User: The target is an SCP2 domain-containing protein from Alphaproteobacteria.

Target sequence: MEALAEKIKTKVAETGFDNSVKLNCGSDGVITINGSSVSTQDGPADCTISLSKDDLESMIAGELSPTAAFMQGKLKVEGDMSVAMQLSQIL

Starting minibinder: MSPRERRRKLKLLRIVDNHLRSLAREMGGLPDPRRRVLNIADDLRAIVESGEFDEIGARRQLAKIEKLAKEVEPGYAKALEQLMEVFRMAL

Co-folded model of the target and the binder:
């Protein structure tokens, strides 16, 4: 999870992000994005996106588009959907 | 409406526009649904770039998305339904 958090931190730093999102990979851990801050600490967020760690890795690598992941039922979104869509444009 | 509210509504339309274009890339081999999606996205972009919130024009584009969602395969329909959720937040 720490390596993925570092990669996400780089992408968020490039564009900026105004909201908070939690990427919930279940037993593999969480990544919390709050503005330009990215950590592996669990916390409150405007939106929680639940997915497997493998799918998160694939999206970060550019091998799985966020739109395709969503269409295939790989993402569960709780909270503000507009925030989830905004994050997908960064990844 | 206040300038702050107008900016928020236009930002939501920009998020929808961007996500429609991502969906169009997933439709690569489907020229008719893909063209319809891109035309909707182009019309939304025109509203956003005008700087004025054209509610009548926006509701017209939402109706086109609603119709298209009834005509496409379930995966695309699901993606369009979530776009509609975000779109309705602007209205």
């Amino acid at each position: 999870m720490e390596a993925l958090a570092e990669k996400i931190k780089t992408k968020v730093a490039e564009t900026g992000f105004d909201n908070s999102v939690k990427l919930n990979c279940g037993s593999d851990g969480v990544i919390t994005i709050n503005g330009s801050s990215v950590s592996t600490q669990d916390g409150p967020a405007d939106c929680t996106i639940s997915l497997s760690k493998d799918d998160l890795e694939s999206m970060i690598a550019g091998e799985l588009s966020p739109t395709a992941a969503f269409m295939q039922g790989k993402l569960k979104v709780e909270g503000d959907m507009s925030v989830a869509m905004q994050l997908s444009q960064i990844l | 409406m206040s300038p702050r509210e107008r900016r928020r509504k236009l930002k939501l339309l920009r998020i929808v526009d961007n996500h429609l274009r991502s969906l169009a890339r997933e439709m690569g081999g489907l020229p008719d649904p893909r063209r319809r999606v891109l035309n909707i996205a182009d019309d939304l972009r025109a509203i956003v770039e005008s700087g004025e919130f054209d509610e009548i024009g926006a509701r017209r584009q939402l109706a086109k998305i609603e119709k298209l969602a009834k005509e496409v395969e379930p995966g695309y329909a699901k993606a369009l339904e979530q776009l509609m959720e975000v779109f309705r937040m602007a209205l």

Reply: All structures and effects on binding discussed here are computed predictions, not measurements.

User: The first round changes serine 22 to threonine in binder helix 1. The serine grazes target Thr67 and Gln89. Is predicted binding diminished?

Reply: Yes, greatly. The binder has no reliable placement on the target. Threonine's branching near the backbone may suit this helical position poorly.

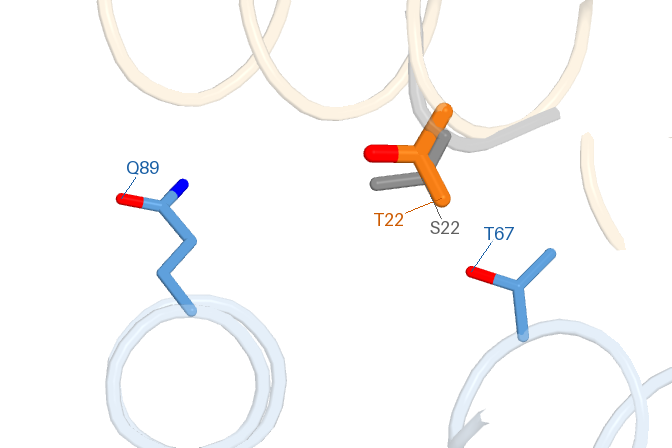
Serine 22 to threonine, with the old side chain gray, the new one orange, and target Thr67 and Gln89 blue. Only one of the repeated predictions is pictured each time, with dashes for its possible hydrogen bonds; the text goes by what most predictions agree on, which may be fewer bonds.

User: Imagine changing only lysine 11 to tyrosine in helix 1, where the lysine brushes target Asp18 and Gln86. How would affinity compare?

Reply: Predicted affinity is lower, and the bound arrangement is uncertain. A flexible positive side chain may suit those polar neighbors better than a ring.

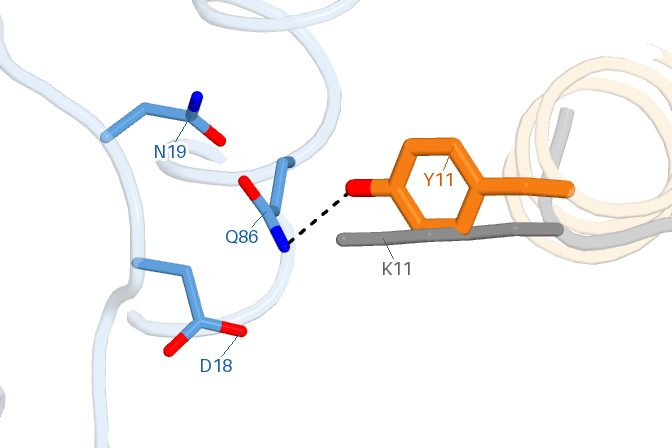
Lysine 11 to tyrosine, near target Asp18, Asn19 and Gln86.

User: Does binding rise after changing serine 22 to glutamate, at that faint contact with target Thr67 and Gln89?

Reply: No, it is predicted to fall. There is no dependable model of the complex to explain why.

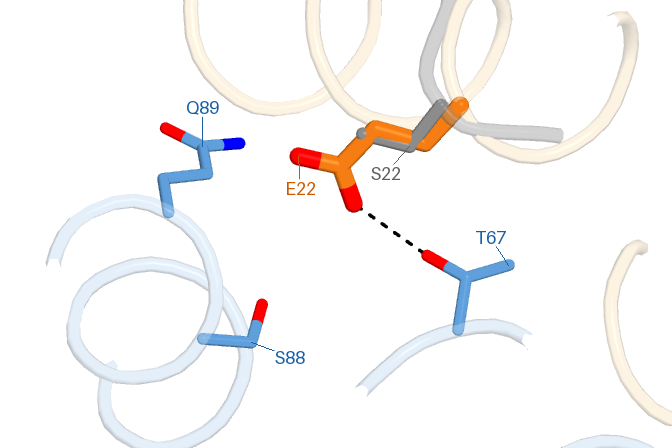
Serine 22 to glutamate, near target Thr67, Ser88 and Gln89.

User: In helix 1, binder Glu26 hydrogen-bonds to target Ser65 and rests against Thr67, Ala68 and Met71. Does binding survive glutamate 26 to phenylalanine intact?

Reply: No, predicted binding weakens sharply, with no trustworthy placement. Phenylalanine cannot supply that hydrogen bond, and its ring may crowd the site.

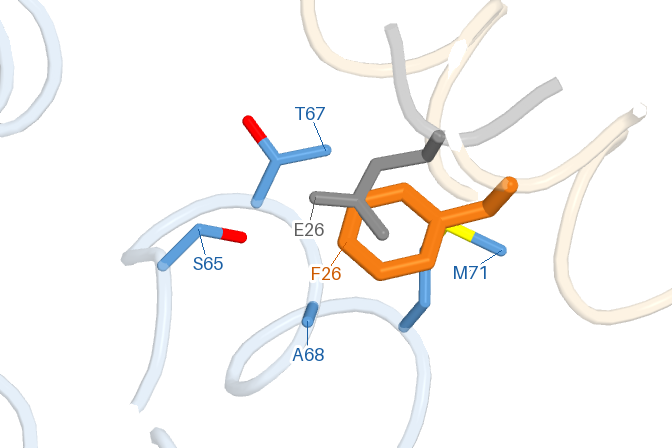
Glutamate 26 to phenylalanine, beside target Ser65, Thr67, Ala68 and Met71.

User: In helix 4, binder Lys78 just reaches target Phe70. Is binding diminished by lysine 78 to arginine?

Reply: No, predicted binding is enhanced, making this the running best. The arginine lies against target Met71, perhaps helped by its broad, flat tip. Binder His19 also gains a hydrogen bond to target Gln89, and binder Glu85 meets target Met81.

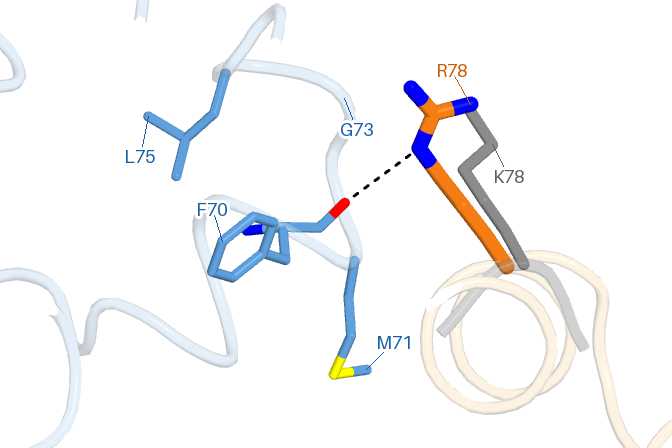
Lysine 78 to arginine, with target Phe70, Met71, Gly73 and Leu75.

User: Imagine the running best with glutamate 26 to tryptophan, replacing the hydrogen-bond partner of target Ser65. How would affinity compare?

Reply: Computed affinity is much lower, with no convincing bound arrangement. Both aromatic replacements suggest that this site prefers a slender polar side chain.

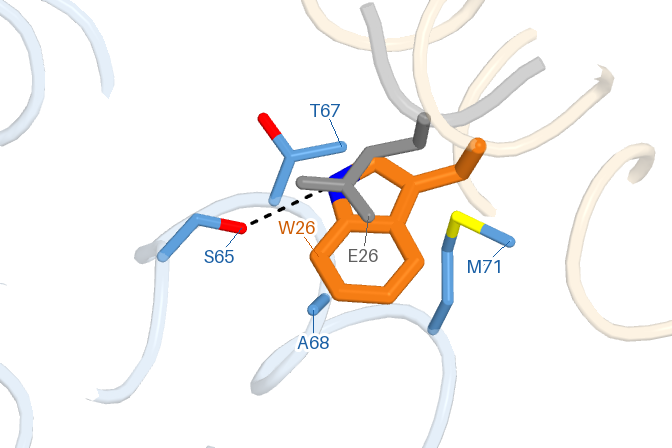
Glutamate 26 to tryptophan, beside target Ser65, Thr67, Ala68 and Met71.

User: Binder Met89, in helix 4, sits against target Ser82. Determine whether binding rises after methionine 89 to arginine.

Reply: No, modelled binding falls. Arginine forms a salt bridge with target Asp80, but the contacts recently gained by binder His19, Arg78 and Glu85 disappear. Those losses may outweigh the charge pair.

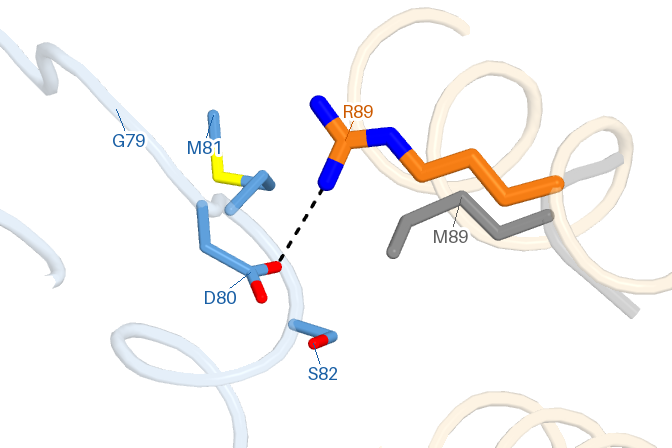
Methionine 89 to arginine, with target Gly79, Asp80, Met81 and Ser82.

User: Binder Gln82, in helix 4, presses against target Phe70 and Met81. Does binding survive glutamine 82 to alanine intact?

Reply: Yes, and it is predicted to improve, so the edit joins Arg78 in the running best. Alanine keeps both contacts, probably fitting this hydrophobic patch better than a polar amide. Binder Arg78 shifts from target Met71 to Phe70, while binder His19 and Leu23 lose their packing against target Phe70 and Thr67, respectively.

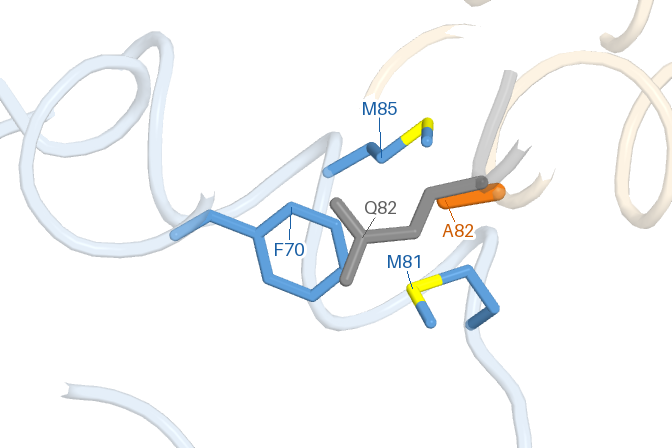
Glutamine 82 to alanine, with target Phe70, Met81 and Met85.

User: At that same contact with target Phe70 and Met81, is binding diminished by alanine 82 to phenylalanine?

Reply: Yes, the predicted loss is large. The ring keeps both partners and adds target Met85, but binder Arg78 leaves target Phe70. The space seems too tight for so much bulk.

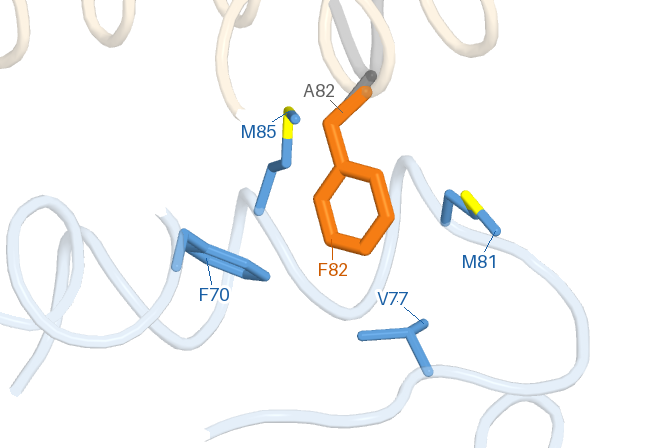
Alanine 82 to phenylalanine, among target Phe70, Val77, Met81 and Met85.

User: Binder Ser22 now only skims target Thr67. How would affinity compare with serine 22 to methionine as the sole edit?

Reply: Expected affinity is roughly unchanged, so serine stays. Methionine merely brushes target Thr67, Ser88 and Gln89, apparently adding little useful packing.

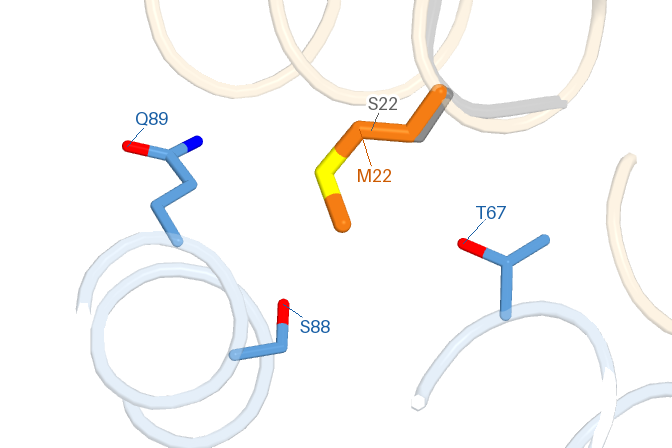
Serine 22 to methionine, near target Thr67, Ser88 and Gln89.

User: Does binding rise with serine 22 to glutamate in the present running best, starting from that light touch on target Thr67?

Reply: No, predicted binding stays about flat, and the edit is dropped. Glutamate hydrogen-bonds to target Thr67 and Gln89, perhaps offset by binder Glu85 losing target Met81. The same edit hurts the starting design, so its effect appears to depend on the surrounding sequence.

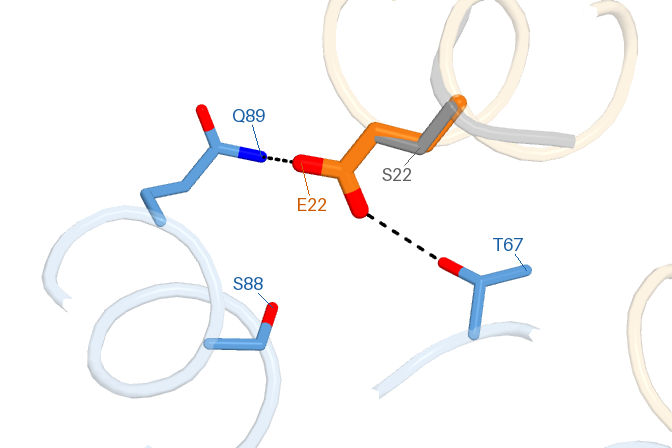
Serine 22 to glutamate, alongside target Thr67, Ser88 and Gln89.

User: Binder Asn18, in helix 1, leans on target Gln89. Does binding survive asparagine 18 to arginine intact?

Reply: Yes, it is essentially intact in the prediction, though asparagine stays. Arginine hardly reaches that glutamine, suggesting this packing contributes little.

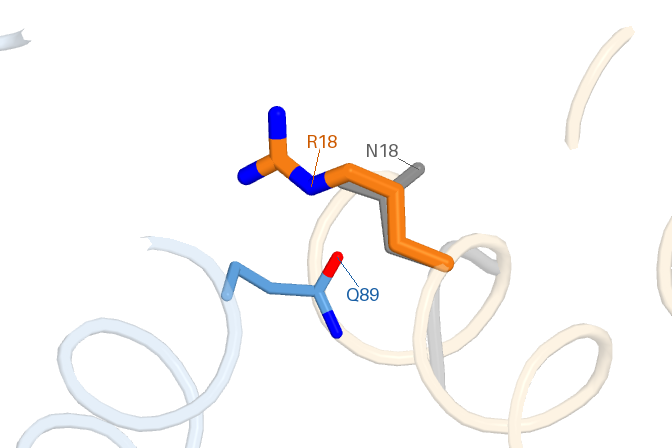
Asparagine 18 to arginine, beside target Gln89.

User: Binder Leu23, in helix 1, lightly touches target Thr67 and Met71. Is binding diminished by leucine 23 to phenylalanine?

Reply: Yes, computed binding is greatly diminished, although the ring packs against target Met71. The contacts do not explain the loss.

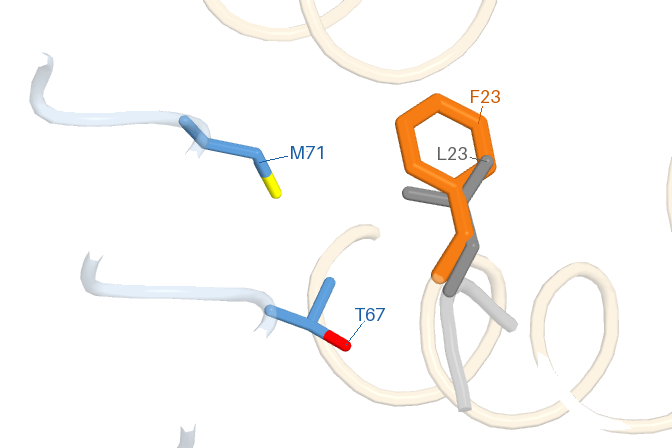
Leucine 23 to phenylalanine, with target Thr67 and Met71.

User: Imagine changing only leucine 83 to glycine in helix 4, where the leucine rests on target Met85. How would affinity compare?

Reply: Predicted affinity is higher, and this becomes the running best. Glycine scarcely contacts that methionine, and binder Arg78 loses target Phe70. However, binder Ile15 gains a backbone hydrogen bond to target Gln89, while target Thr67 gains a hydrogen bond from binder Ser22 and packing from binder Leu23. Glycine usually destabilizes helices, but removing bulk here may let helix 1 settle closer.

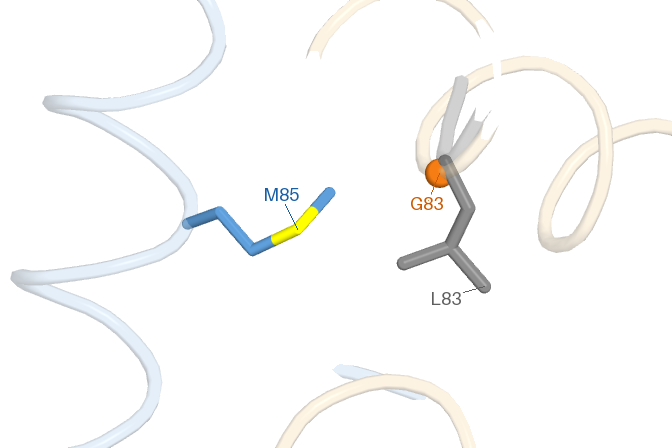
Leucine 83 to glycine, beside target Met85.

User: Binder His19, in helix 1, lies against target Met85. Determine whether binding rises after histidine 19 to phenylalanine.

Reply: Yes, modelled binding rises, and the edit is carried forward. Phenylalanine keeps the contact, and binder Arg78 regains target Phe70. A nonpolar ring probably matches methionine better than polar histidine does.

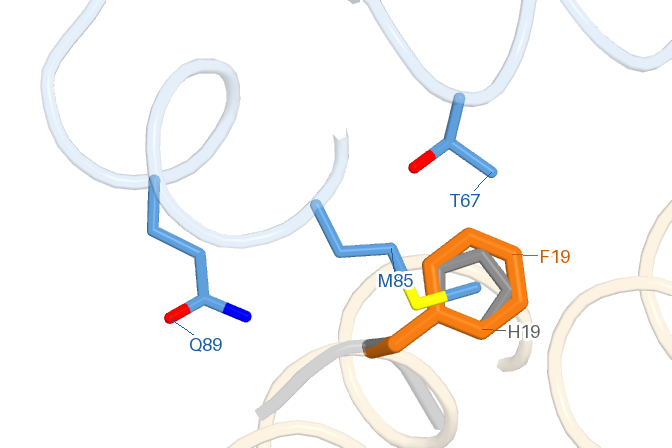
Histidine 19 to phenylalanine, with target Thr67, Met85 and Gln89.

User: Binder Gly83 only grazes target Met85. Does binding survive glycine 83 to asparagine intact?

Reply: No, it is predicted to weaken. Asparagine makes the same faint contact, while target Phe70 loses binder Arg78 and Ala82 and meets binder Phe19 instead. The added side chain may disturb how the helices sit.

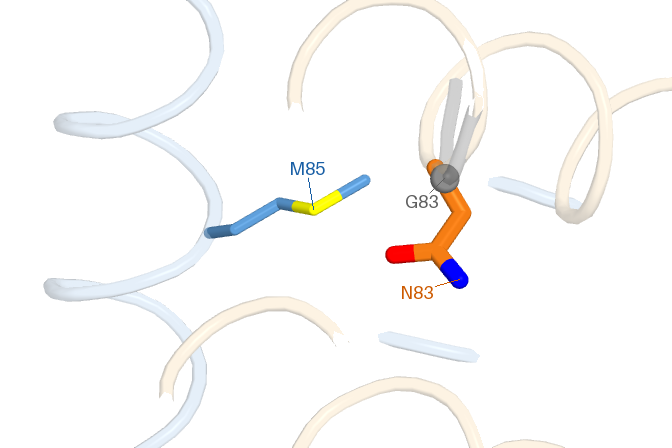
Glycine 83 to asparagine, beside target Met85.

User: Binder Glu85, in helix 4, rests against target Met81. Is binding diminished by glutamate 85 to arginine?

Reply: Yes, in the prediction it is. Arginine keeps that contact and hydrogen-bonds to the backbone of target Val77 and Gly79. But binder Ile15, Asn18 and Ser22 lose interactions with target Gln86, Gln89 and Thr67, respectively. The local gain seems to come at helix 1's expense.

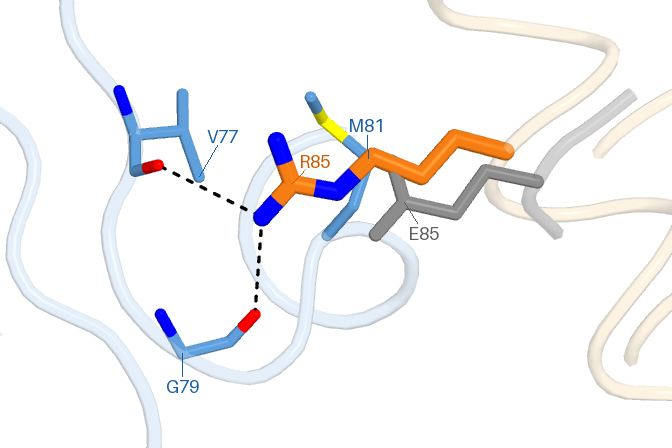
Glutamate 85 to arginine, with target Val77, Gly79 and Met81.

User: Imagine changing phenylalanine 19 to glutamate, where the ring meets target Met85. How would affinity compare?

Reply: Expected affinity is lower. Glutamate keeps that contact and hydrogen-bonds to target Thr67, but binder Ser22 loses its own bond there, and binder Ile15 loses target Gln86. A charge beside methionine is probably unfavorable.

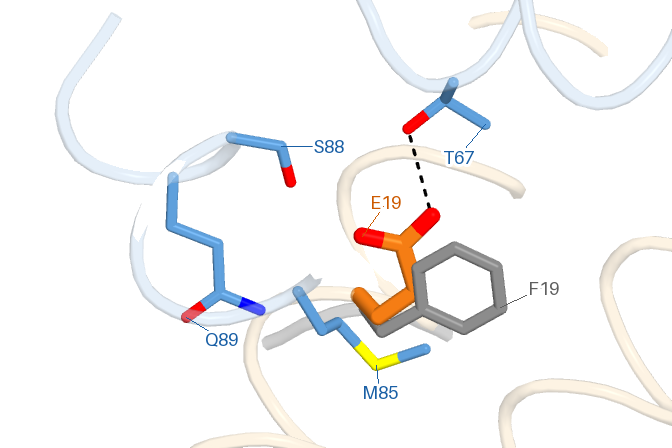
Phenylalanine 19 to glutamate, with target Thr67, Met85, Ser88 and Gln89.

User: Which design is best overall?

Reply: It combines lysine 78 to arginine, glutamine 82 to alanine, leucine 83 to glycine and histidine 19 to phenylalanine. Its predicted binding is far better than the start's, with a confidently modelled interface.

Its sequence: MSPRERRRKLKLLRIVDNFLRSLAREMGGLPDPRRRVLNIADDLRAIVESGEFDEIGARRQLAKIEKLAKEVEPGYARALEAGMEVFRMAL

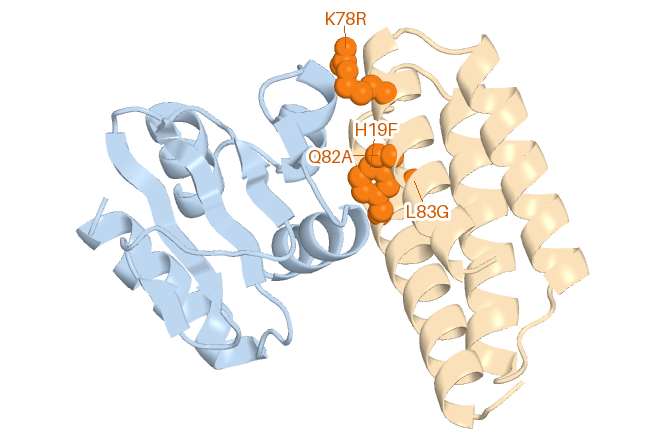
The whole final complex, with the target pale blue, the binder pale orange, and side chains that differ from the start as orange spheres.

User: What does this target want from a binder?

Reply: The predictions favor close, uncrowded packing over target Phe70, Met71, Met81 and Met85. Hydrophobic binder Ile15, Phe19 and Val86 cover target Met85, binder Leu23 and Tyr76 meet target Met71, and binder Ala82 fits against target Phe70 and Met81. Binder Arg78 lies on target Phe70 and hydrogen-bonds to the backbone of target Met71, while binder Glu85 and Met89 rest on target Met81 and Ser82.

They also favor polar side chains at binder Glu26, Ser22 and Lys11, which hydrogen-bond to target Ser65, Thr67 and Gln86, respectively, and very small residues at binder positions 82 and 83. They disfavor aromatic rings at binder positions 11, 23, 26 and 82, threonine at 22, and glutamate at 19. Arginine at 85 or 89 is likewise disfavored, as its new polar bonds come with lost contacts elsewhere.